# A nanobody against a bacterial mRNA interferase

The target was a bacterial mRNA interferase, and the starting binder was a nanobody of 121 residues. All structures and binding outcomes described here come from computation rather than experiment. Residues are numbered sequentially along each chain, not by an antibody scheme.

Target sequence: MLRGQIWLYRADPTVGDEIGKTRPCVIVSNDEIGVLRLKVVVPITGWSDVFAKIPWMVRIEPTSENGLSKLSVADGFQVRSVSEQRLIKQVGTVSEETIQELGLALAVVLNI

Starting nanobody: QVQLVESGGGLVQAGGSLRLSCAASGFTARYARYHWYRQAPGKEREWVAAIYSITNRTHYADSVKGRFTISRDNAKNTVYLQMNSLKPEDTAVYYCNVLIIRSGGRIEDYWGQGTQVTVSS

Backbone model:
Amino acid sequence: MLRGQIWLYRADPTVGDEIGKTRPCVIVSNDEIGVLRLKVVVPITGWSDVFAKIPWMVRIEPTSENGLSKLSVADGFQVRSVSEQRLIKQVGTVSEETIQELGLALAVVLNI
Amino acid sequence: QVQLVESGGGLVQAGGSLRLSCAASGFTARYARYHWYRQAPGKEREWVAAIYSITNRTHYADSVKGRFTISRDNAKNTVYLQMNSLKPEDTAVYYCNVLIIRSGGRIEDYWGQGTQVTVSS
């Protein structure tokens, strides 16, 4: 489980506006952080053109390398720490450019 | 002051090509996302394409993918939209937009005045 990998993750149970169900997510946590069996992830959902101007959302187009089946978006505002036990199966890996843009999206969310 | 000035619009026959330009000035940004939007008479403004300034990744709406290409010339501080295989339904006012992300997470959103594209059948 490494930064930039896309995994299927079991979100439920969830609360309120949290993205639920089993969904793909991008691992964004630093691989050198390893005391606890946790990962920081950004959930992925379906693309809509209204997301184009949302600065914390990062569009991800399906490729053979990332294993996504449709136009997608990583929602930086849904960033969360999860147990590694929630991560079911690796689907693929995002590009270096995509992980860089996710870092910028998280900087917006976290005001850093 | 941030300014965006579009040019390159005009009248063209269906199947033809146009290249739009957006000259950007008045800012230095850590992060910027450039967009083209368009608005046809009686319709809402719709997203067409995007280019991100750091990665140069490009994105397109389904209606234009494979026909339009967004690009950026850093030296000229200019964003382009190359429009090929134009259709009458591409007729609209085309707007340049920049979303600027400043230090401290401030988000700024600027629009150009627009340039008319008319595609005759």
């Amino acid at each position: 489980m490494l930064r930039g990998q896309i995994w299927l993750y079991r979100a439920d149970p969830t609360v309120g506006d949290e993205i639920g169900k089993t969904r793909p997510c991008v691992i964004v946590s630093n691989d050198e952080i390893g005391v606890l069996r946790l990962k920081v992830v950004v959930p992925i959902t379906g693309w809509s053109d209204v997301f184009a101007k949302i600065p914390w959302m990062v569009r991800i187009e399906p490729t053979s390398e990332n294993g996504l089946s449709k136009l997608s978006v990583a929602d930086g505002f849904q960033v969360r720490s999860v147990s590694e036990q929630r991560l079911i199966k690796q689907v693929g890996t995002v590009s270096e450019e995509t992980i860089q843009e996710l870092g910028l999206a998280l900087a917006v969310v976290l005001n850093i | 002051q941030v300014q965006l000035v579009e040019s390159g619009g005009g009248l063209v026959q269906a199947g033809g090509s146009l290249r739009l330009s957006c000259a950007a000035s008045g800012f230095t940004a850590r992060y910027a996302r450039y967009h083209w939007y368009r608005q046809a008479p009686g319709k809402e403004r719709e997203w067409v394409a995007a280019i991100y300034s750091i990665t140069n990744r490009t994105h397109y709406a389904d209606s234009v993918k494979g026909r339009f290409t967004i690009s950026r010339d850093n030296a000229k501080n200019t964003v382009y939209l190359q429009m090929n295989s134009l259709k009458p339904e591409d007729t609209a006012v085309y707007y340049c937009n920049v979303l600027i992300i400043r230090s401290g997470g401030r988000i700024e959103d600027y629009w150009g005045q627009g340039t008319q594209v008319t595609v005759s059948s």

The nanobody lay across a loop, a strand and a helix of the target. At the loop, its His35, Tyr37 and Trp111 gathered around target Lys53, and its Asp109 supplied a salt bridge. Arg33 of CDR1 hydrogen-bonded to the backbone of target Ile54, Pro55 and Met57, while Leu99, Ile101 and Ile107 of CDR3 covered the proline.

At the strand, binder Arg57 and Tyr60 hydrogen-bonded to target Arg59. At the helix, Tyr52, Thr55 and Arg57 of CDR2 converged on target Glu101, and binder Tyr31 rested against target Leu104.

Each trial introduced mutations into the template, meaning the best design so far, and was compared with it.

## Trial 1: Tyr52 to Ser, Leu99 to Gly and Ile101 to Val

The predicted verdict on these mutations was greatly reduced binding. In CDR2, Ser52 exchanged the tyrosine's packing against target Glu101 for a hydrogen bond. In CDR3, Gly99 and Val101 both lost target Pro55, although the valine still reached target Val108. Binder Arg33 also stopped packing against the proline, and His35 lost its hydrogen bond to target Ala52.

Stripping nonpolar cover from Pro55 was a plausible cause, but the three mutations were not separated. The starting design remained the template.

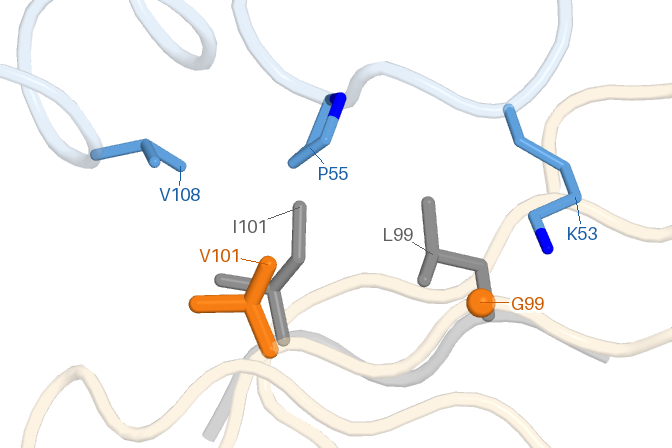
Leu99 to Gly and Ile101 to Val beside target Lys53, Pro55 and Val108, with old side chains in gray, new ones in orange and target residues in blue. Here and below, any dashes link polar atoms that lie close in one sampled model; the text counts only contacts that most of the models share.

## Trial 2: His35 to Gln and Gly105 to Asp

For this pair, the model expected binding to fall sharply, and it could not place the nanobody reliably. His35 of CDR1 had hydrogen-bonded to the backbone of target Ala52 and lain against Lys53, while Gly105 of CDR3 had grazed target Asn111. Glutamine can form similar hydrogen bonds but lacks the flat ring, and aspartate restricts a backbone that glycine leaves flexible. Either could have mattered, and neither was kept.

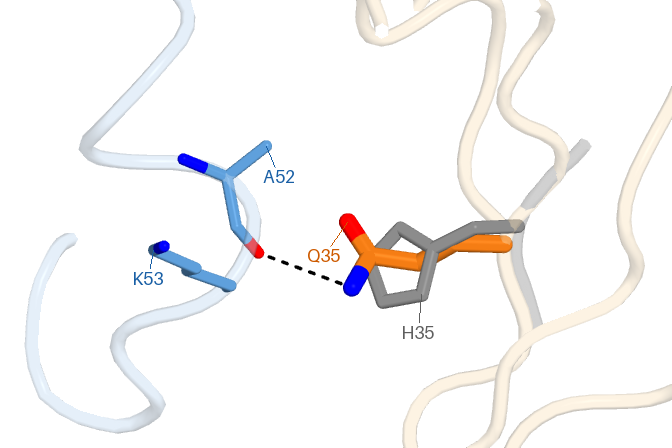
His35 to Gln beside target Ala52 and Lys53.

## Trial 3: Thr55 to Arg and Arg57 to Lys

Introduced into CDR2, these mutations were a predicted setback for binding. Thr55 had hydrogen-bonded to target Glu101, and Arg57 had formed a salt bridge with it while also bonding to the backbone of target Arg59. Their replacements merely brushed target Glu97.

Added positive charge might seem suited to an acidic helix, but the result suggested that side-chain geometry counted for more. The template was unchanged.

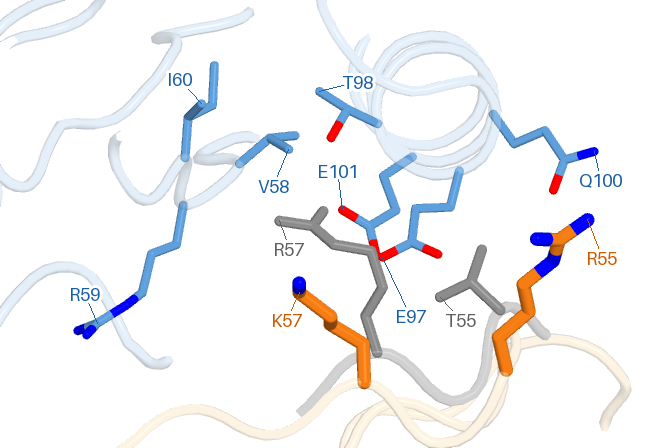
Thr55 to Arg and Arg57 to Lys near target Arg59, Glu97, Gln100 and Glu101.

## Trial 4: Tyr31 to Ser, His35 to Asn and Asn97 to Val

The computed verdict was much weaker binding, with no dependable arrangement of the complex. Serine removed the ring that had rested on target Leu104, and asparagine shortened the side chain that had reached target Ala52. Valine replaced a polar residue at the base of CDR3, on the fringe of target Lys53. The loss could not be assigned to any one mutation, and all were discarded.

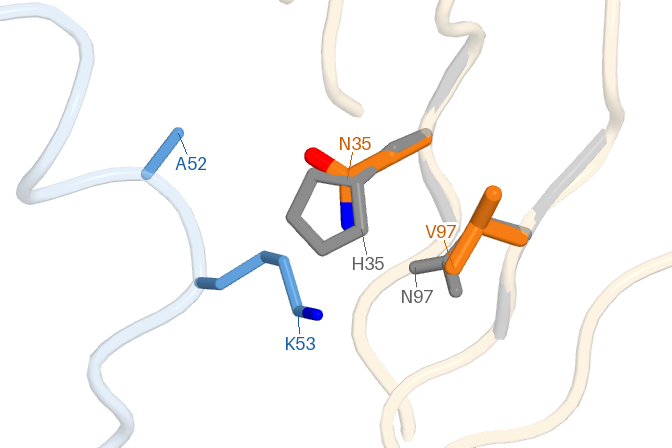
His35 to Asn and Asn97 to Val beside target Ala52 and Lys53.

## Trial 5: Asn97 to Arg and Ile107 to Pro

The model expected binding to drop steeply with these CDR3 mutations and found no convincing placement. Arginine brought a positive charge close to target Lys53. Proline replaced an isoleucine that had covered target Pro55 and Val108, and its ring may also have distorted the binder's loop. The pair was not retained.

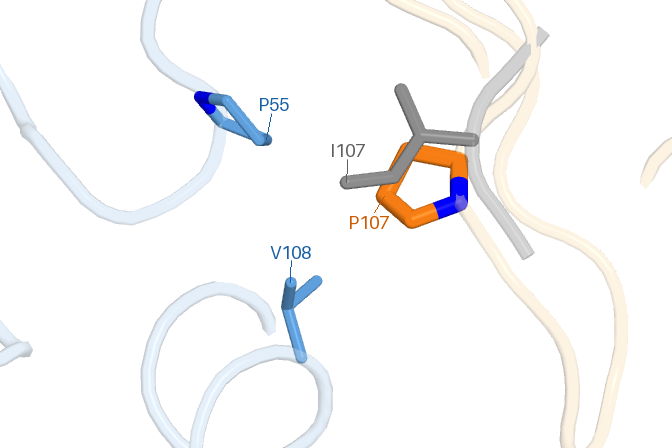
Ile107 to Pro beside target Pro55 and Val108.

## Trial 6: Asn97 to Arg

Introduced alone, this mutation was a severe predicted setback, again leaving the complex unresolved. It was thus sufficient to account for the previous result, and the effect of the proline remained unknown.

Asn97 had made only marginal contact with target Lys53, but that lysine was already surrounded by binder side chains. A long, positive arginine probably crowded or repelled it. The template kept its asparagine.

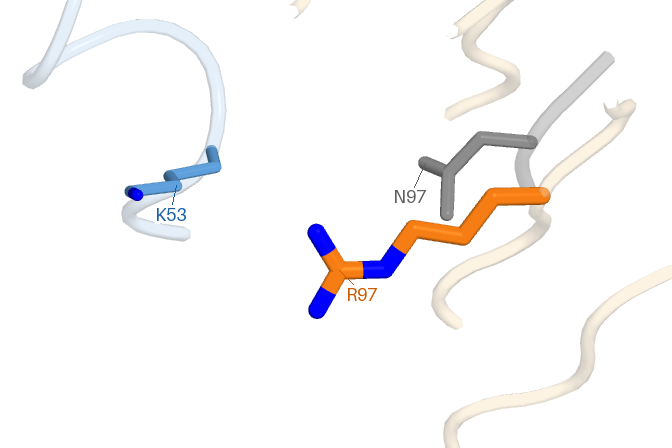
Asn97 to Arg beside target Lys53.

## Trial 7: Tyr31 to Phe, Arg33 to Ile and Thr55 to Val

The verdict from the model was greatly reduced binding, without a trustworthy structure. Each mutation removed a polar group. Phenylalanine kept the ring that had met target Leu104, but isoleucine could not reproduce the bonds from Arg33 to the target backbone, nor valine the bond from Thr55 to target Glu101. Their separate costs could not be read from this trial, and none was adopted.

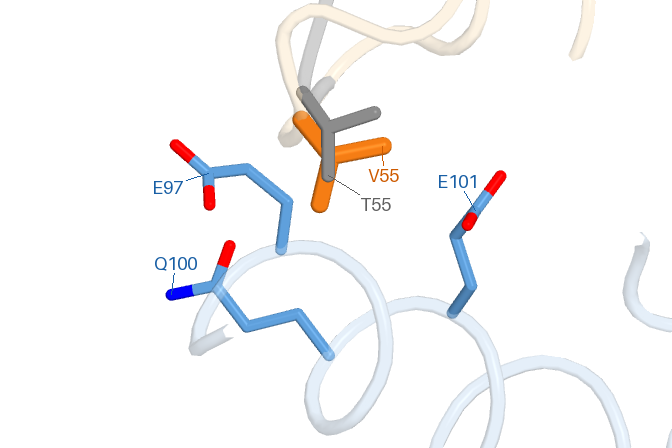
Thr55 to Val beside target Glu97, Gln100 and Glu101.

## Trial 8: Ser103 to Arg

For this CDR3 mutation, the model expected binding to hold about level. Neither serine nor arginine made a persistent contact with the target, which probably explained why extra bulk and charge mattered so little here. The template stayed as it was.

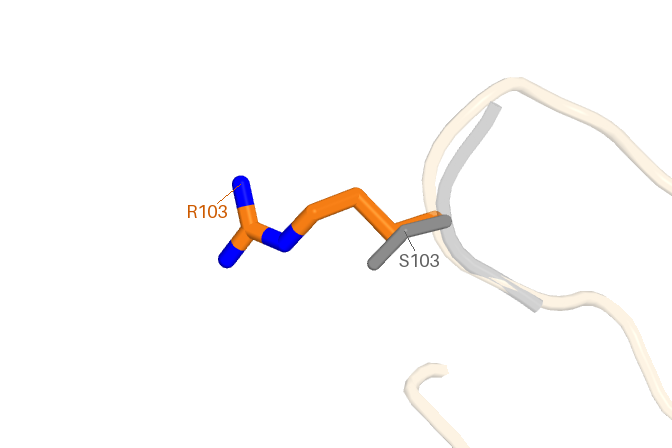
Ser103 to Arg, with no target residue near enough to be drawn.

## Trial 9: Arg33 to Met and Tyr52 to Asn

Introduced together, these mutations were a predicted improvement for binding. Met33 gave up the arginine's backbone hydrogen bonds but still lay against target Pro55. Asn52 preserved the packing against target Glu101 and added a hydrogen bond to it. Elsewhere, binder Arg57 gained contact with target Thr98, while Ile107 loosened from Pro55.

An amide suits a carboxylate partner, and methionine suits a proline ring, but neither mutation was tested alone. This design became the template.

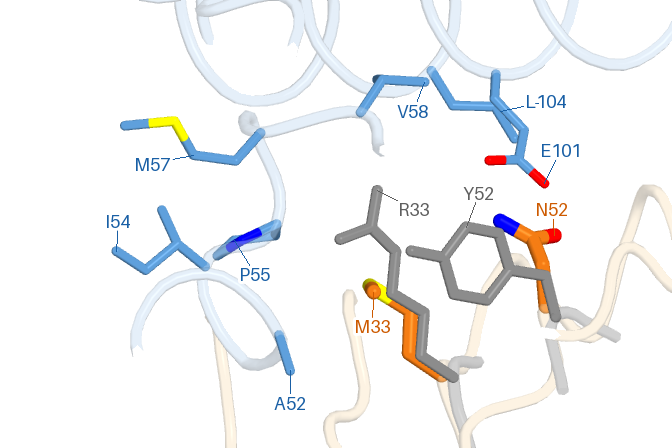
Arg33 to Met and Tyr52 to Asn near target Ile54, Pro55, Met57 and Glu101.

## Trial 10: Ile107 to Val

The predicted verdict on this CDR3 mutation was improved binding. Ile107 had by now been only skimming target Pro55 and Val108, whereas the smaller valine settled against the proline. Binder Leu99 shifted its contact from Pro55 to target Lys53, and Asn97 also closed on the lysine.

Removing a little bulk while staying nonpolar apparently let CDR3 sit more snugly. Val107 was carried forward.

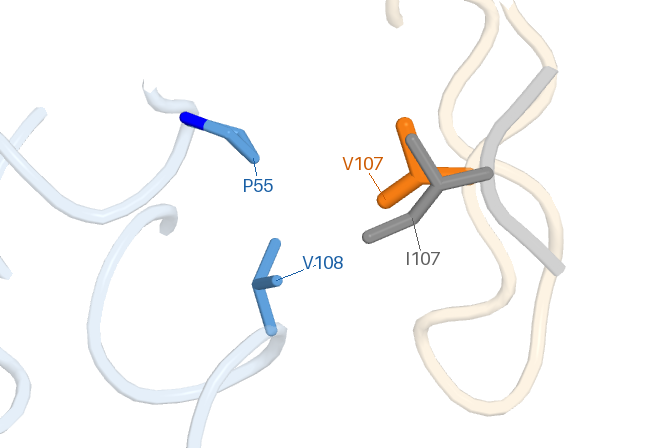
Ile107 to Val beside target Pro55 and Val108.

## Trial 11: Tyr31 to Ile, His35 to Tyr and Arg106 to Lys

For this set, the model expected binding to fall heavily and gave no reliable complex. Arg106 had held no lasting contact, so the CDR1 mutations were the likelier causes. Isoleucine removed the ring against target Leu104, and tyrosine may have been too large for the histidine's place beside target Ala52 and Lys53. The template was retained.

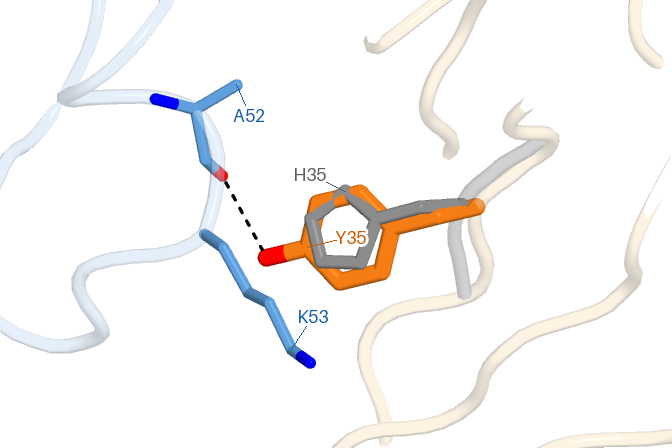
His35 to Tyr beside target Ala52 and Lys53.

## Trial 12: Tyr31 to His and Gly105 to Asp

Introduced into the template, this pair was a major predicted setback, with the nanobody's position left uncertain. Histidine offered target Leu104 a smaller, more polar ring. Aspartate put a charge where Gly105 had passed close to target Ala107, Val108, Asn111 and Ile112, a largely nonpolar patch.

Asp105 had also appeared in trial 2, which cast suspicion on it without isolating it. Both mutations were dropped.

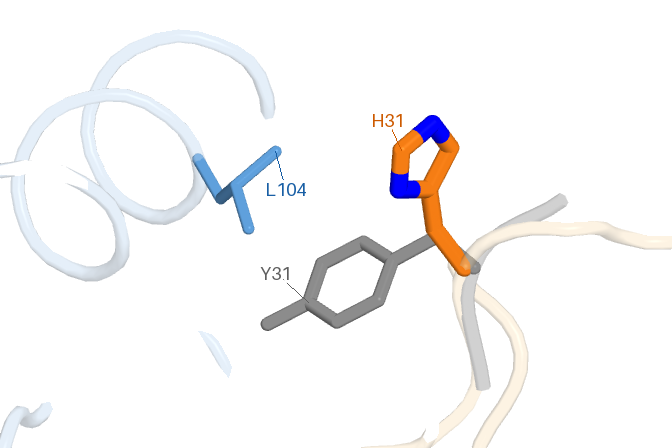
Tyr31 to His beside target Leu104, with the variant laid onto the template's pose.

## Trial 13: His35 to Leu and Ile54 to Arg

The computed verdict was reduced binding. Leu35 fitted against target Ala52 and Lys53 but could not form the histidine's hydrogen bond, and binder Tyr37, Asn97 and Trp111 all lost their packing on the lysine. In CDR2, Arg54 lay against target Leu104 as the isoleucine had.

New contacts from binder Arg30 to target Ile112 and from binder Trp47 to target Arg59 evidently did not compensate. The loosening around Lys53 pointed to position 35, though only by inference. Neither mutation was kept.

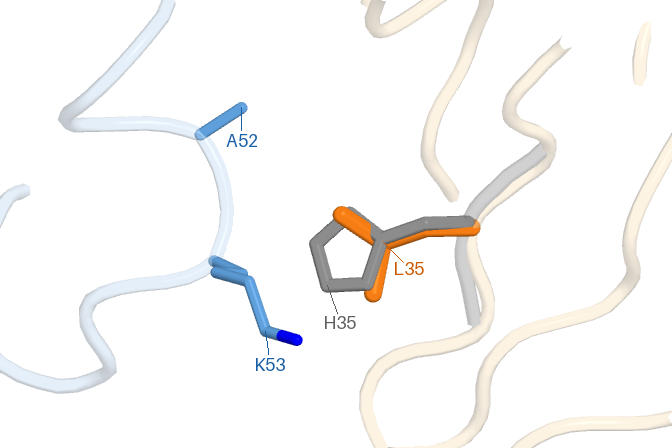
His35 to Leu beside target Ala52 and Lys53.

## Trial 14: Thr55 to Val

For this single mutation, the model expected binding to fall sharply. Valine has nearly the shape of threonine, with a methyl in place of the hydroxyl. It still touched target Gln100 but lost the packing on Glu97 and Glu101 and the hydrogen bond to Glu101. Binder Asn52 stopped packing against that glutamate too, while the Gly105 backbone gained a bond to target Asn111.

The hydroxyl thus appeared to anchor CDR2 on the helix, and its loss may have contributed in trial 7. Thr55 stayed.

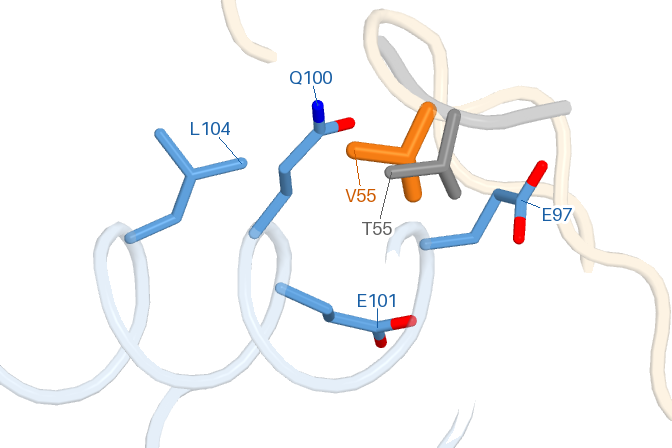
Thr55 to Val near target Glu97, Gln100, Glu101 and Leu104.

## Trial 15: Met33 to Arg, Ile54 to Leu and Gly104 to Leu

Introduced together, these mutations were a predicted improvement. The restored Arg33 traded methionine's packing on target Pro55 for hydrogen bonds to the backbone of target Ala52, Ile54 and Met57. The binder's new leucines made little contact: Leu54 left target Leu104 and grazed Gln100, and the leucine at 104 only brushed target Asn111 and Ile112, as glycine had.

Elsewhere, binder His59 gained a hydrogen bond to target Glu61, Ile101 reached target Leu104, and Gly105 bonded backbone to backbone with target Ile112. Binder Lys65 lost its salt bridge to Glu61, Thr55 its packing on Gln100, and Asn97 its packing on Lys53. The gain may have come from the arginine, a reseated CDR3 or both. This design became the template.

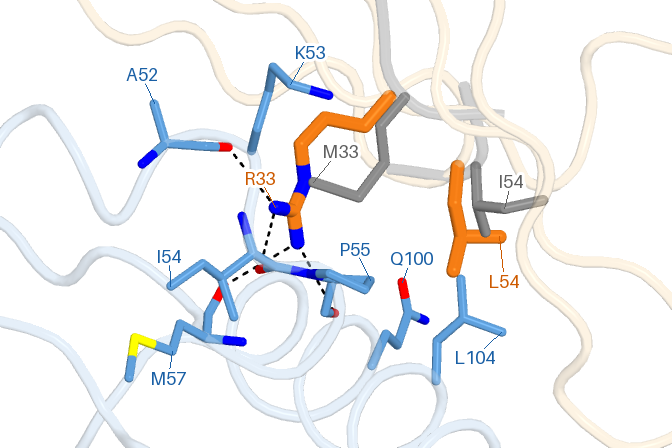
Met33 to Arg and Ile54 to Leu near target Ala52, Ile54, Met57, Gln100 and Leu104.

## Trial 16: Ile101 to Thr and Leu104 to Glu

The predicted verdict on these CDR3 mutations was reduced binding. Ile101 had covered target Leu104 and Val108, whereas threonine scarcely reached the valine. Glu104 only grazed target Asn111. The backbone bond from binder Gly105 to target Ile112 disappeared, although binder Arg30 gained a bond to that residue's backbone.

Polar side chains probably suited this nonpolar patch poorly, and the template was retained.

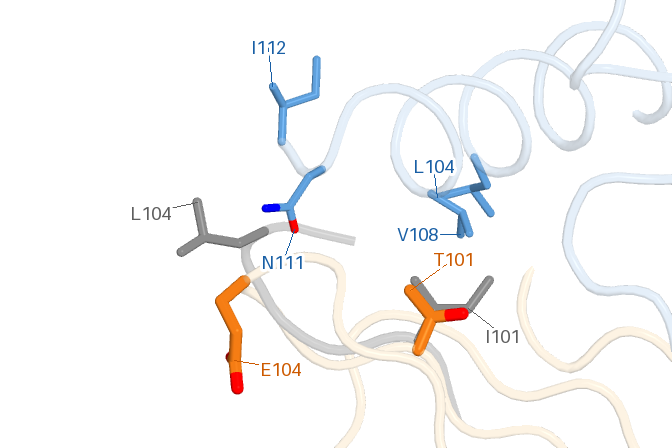
Ile101 to Thr and Leu104 to Glu near target Leu104, Val108, Asn111 and Ile112.

## The resulting design

The best design came from trial 15. It differed from the start by Tyr52 to Asn, Ile54 to Leu, Gly104 to Leu and Ile107 to Val, with position 33 back at arginine. It was predicted to bind far better than the starting nanobody, and its interface was modelled with confidence.

Final nanobody: QVQLVESGGGLVQAGGSLRLSCAASGFTARYARYHWYRQAPGKEREWVAAINSLTNRTHYADSVKGRFTISRDNAKNTVYLQMNSLKPEDTAVYYCNVLIIRSLGRVEDYWGQGTQVTVSS

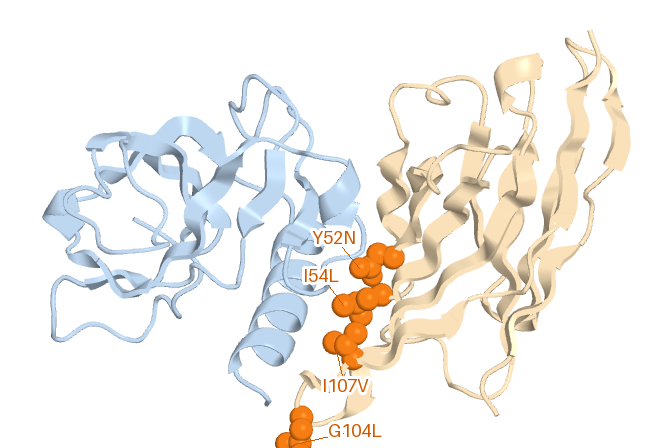
The whole final complex, with the target in pale blue, the binder in pale orange and the side chains that differ from the start as orange spheres.

## What the target wants from a binder

At target Glu101, the predictions favored precisely placed polar groups: the hydroxyl of binder Thr55, the guanidinium of Arg57 and, with less direct evidence, the amide of Asn52. Around target Lys53, they favored an intact enclosure of binder His35, Tyr37, Leu99 and Trp111, with Asp109 supplying the opposite charge. The neighboring target backbone was served by Arg33, although methionine was workable there.

Over target Pro55, Leu104 and Val108, the predictions favored nonpolar side chains sized to fit, with isoleucine at binder position 101 and valine at 107. Every variant that replaced Tyr31, His35 or Gly105 was predicted to bind worse, but always alongside other mutations, so the case for keeping each was suggestive only.

The clearest things to avoid were arginine at binder position 97, next to the target's lysine, and loss of the hydroxyl at position 55. Each was enough by itself to cause a large fall in predicted binding.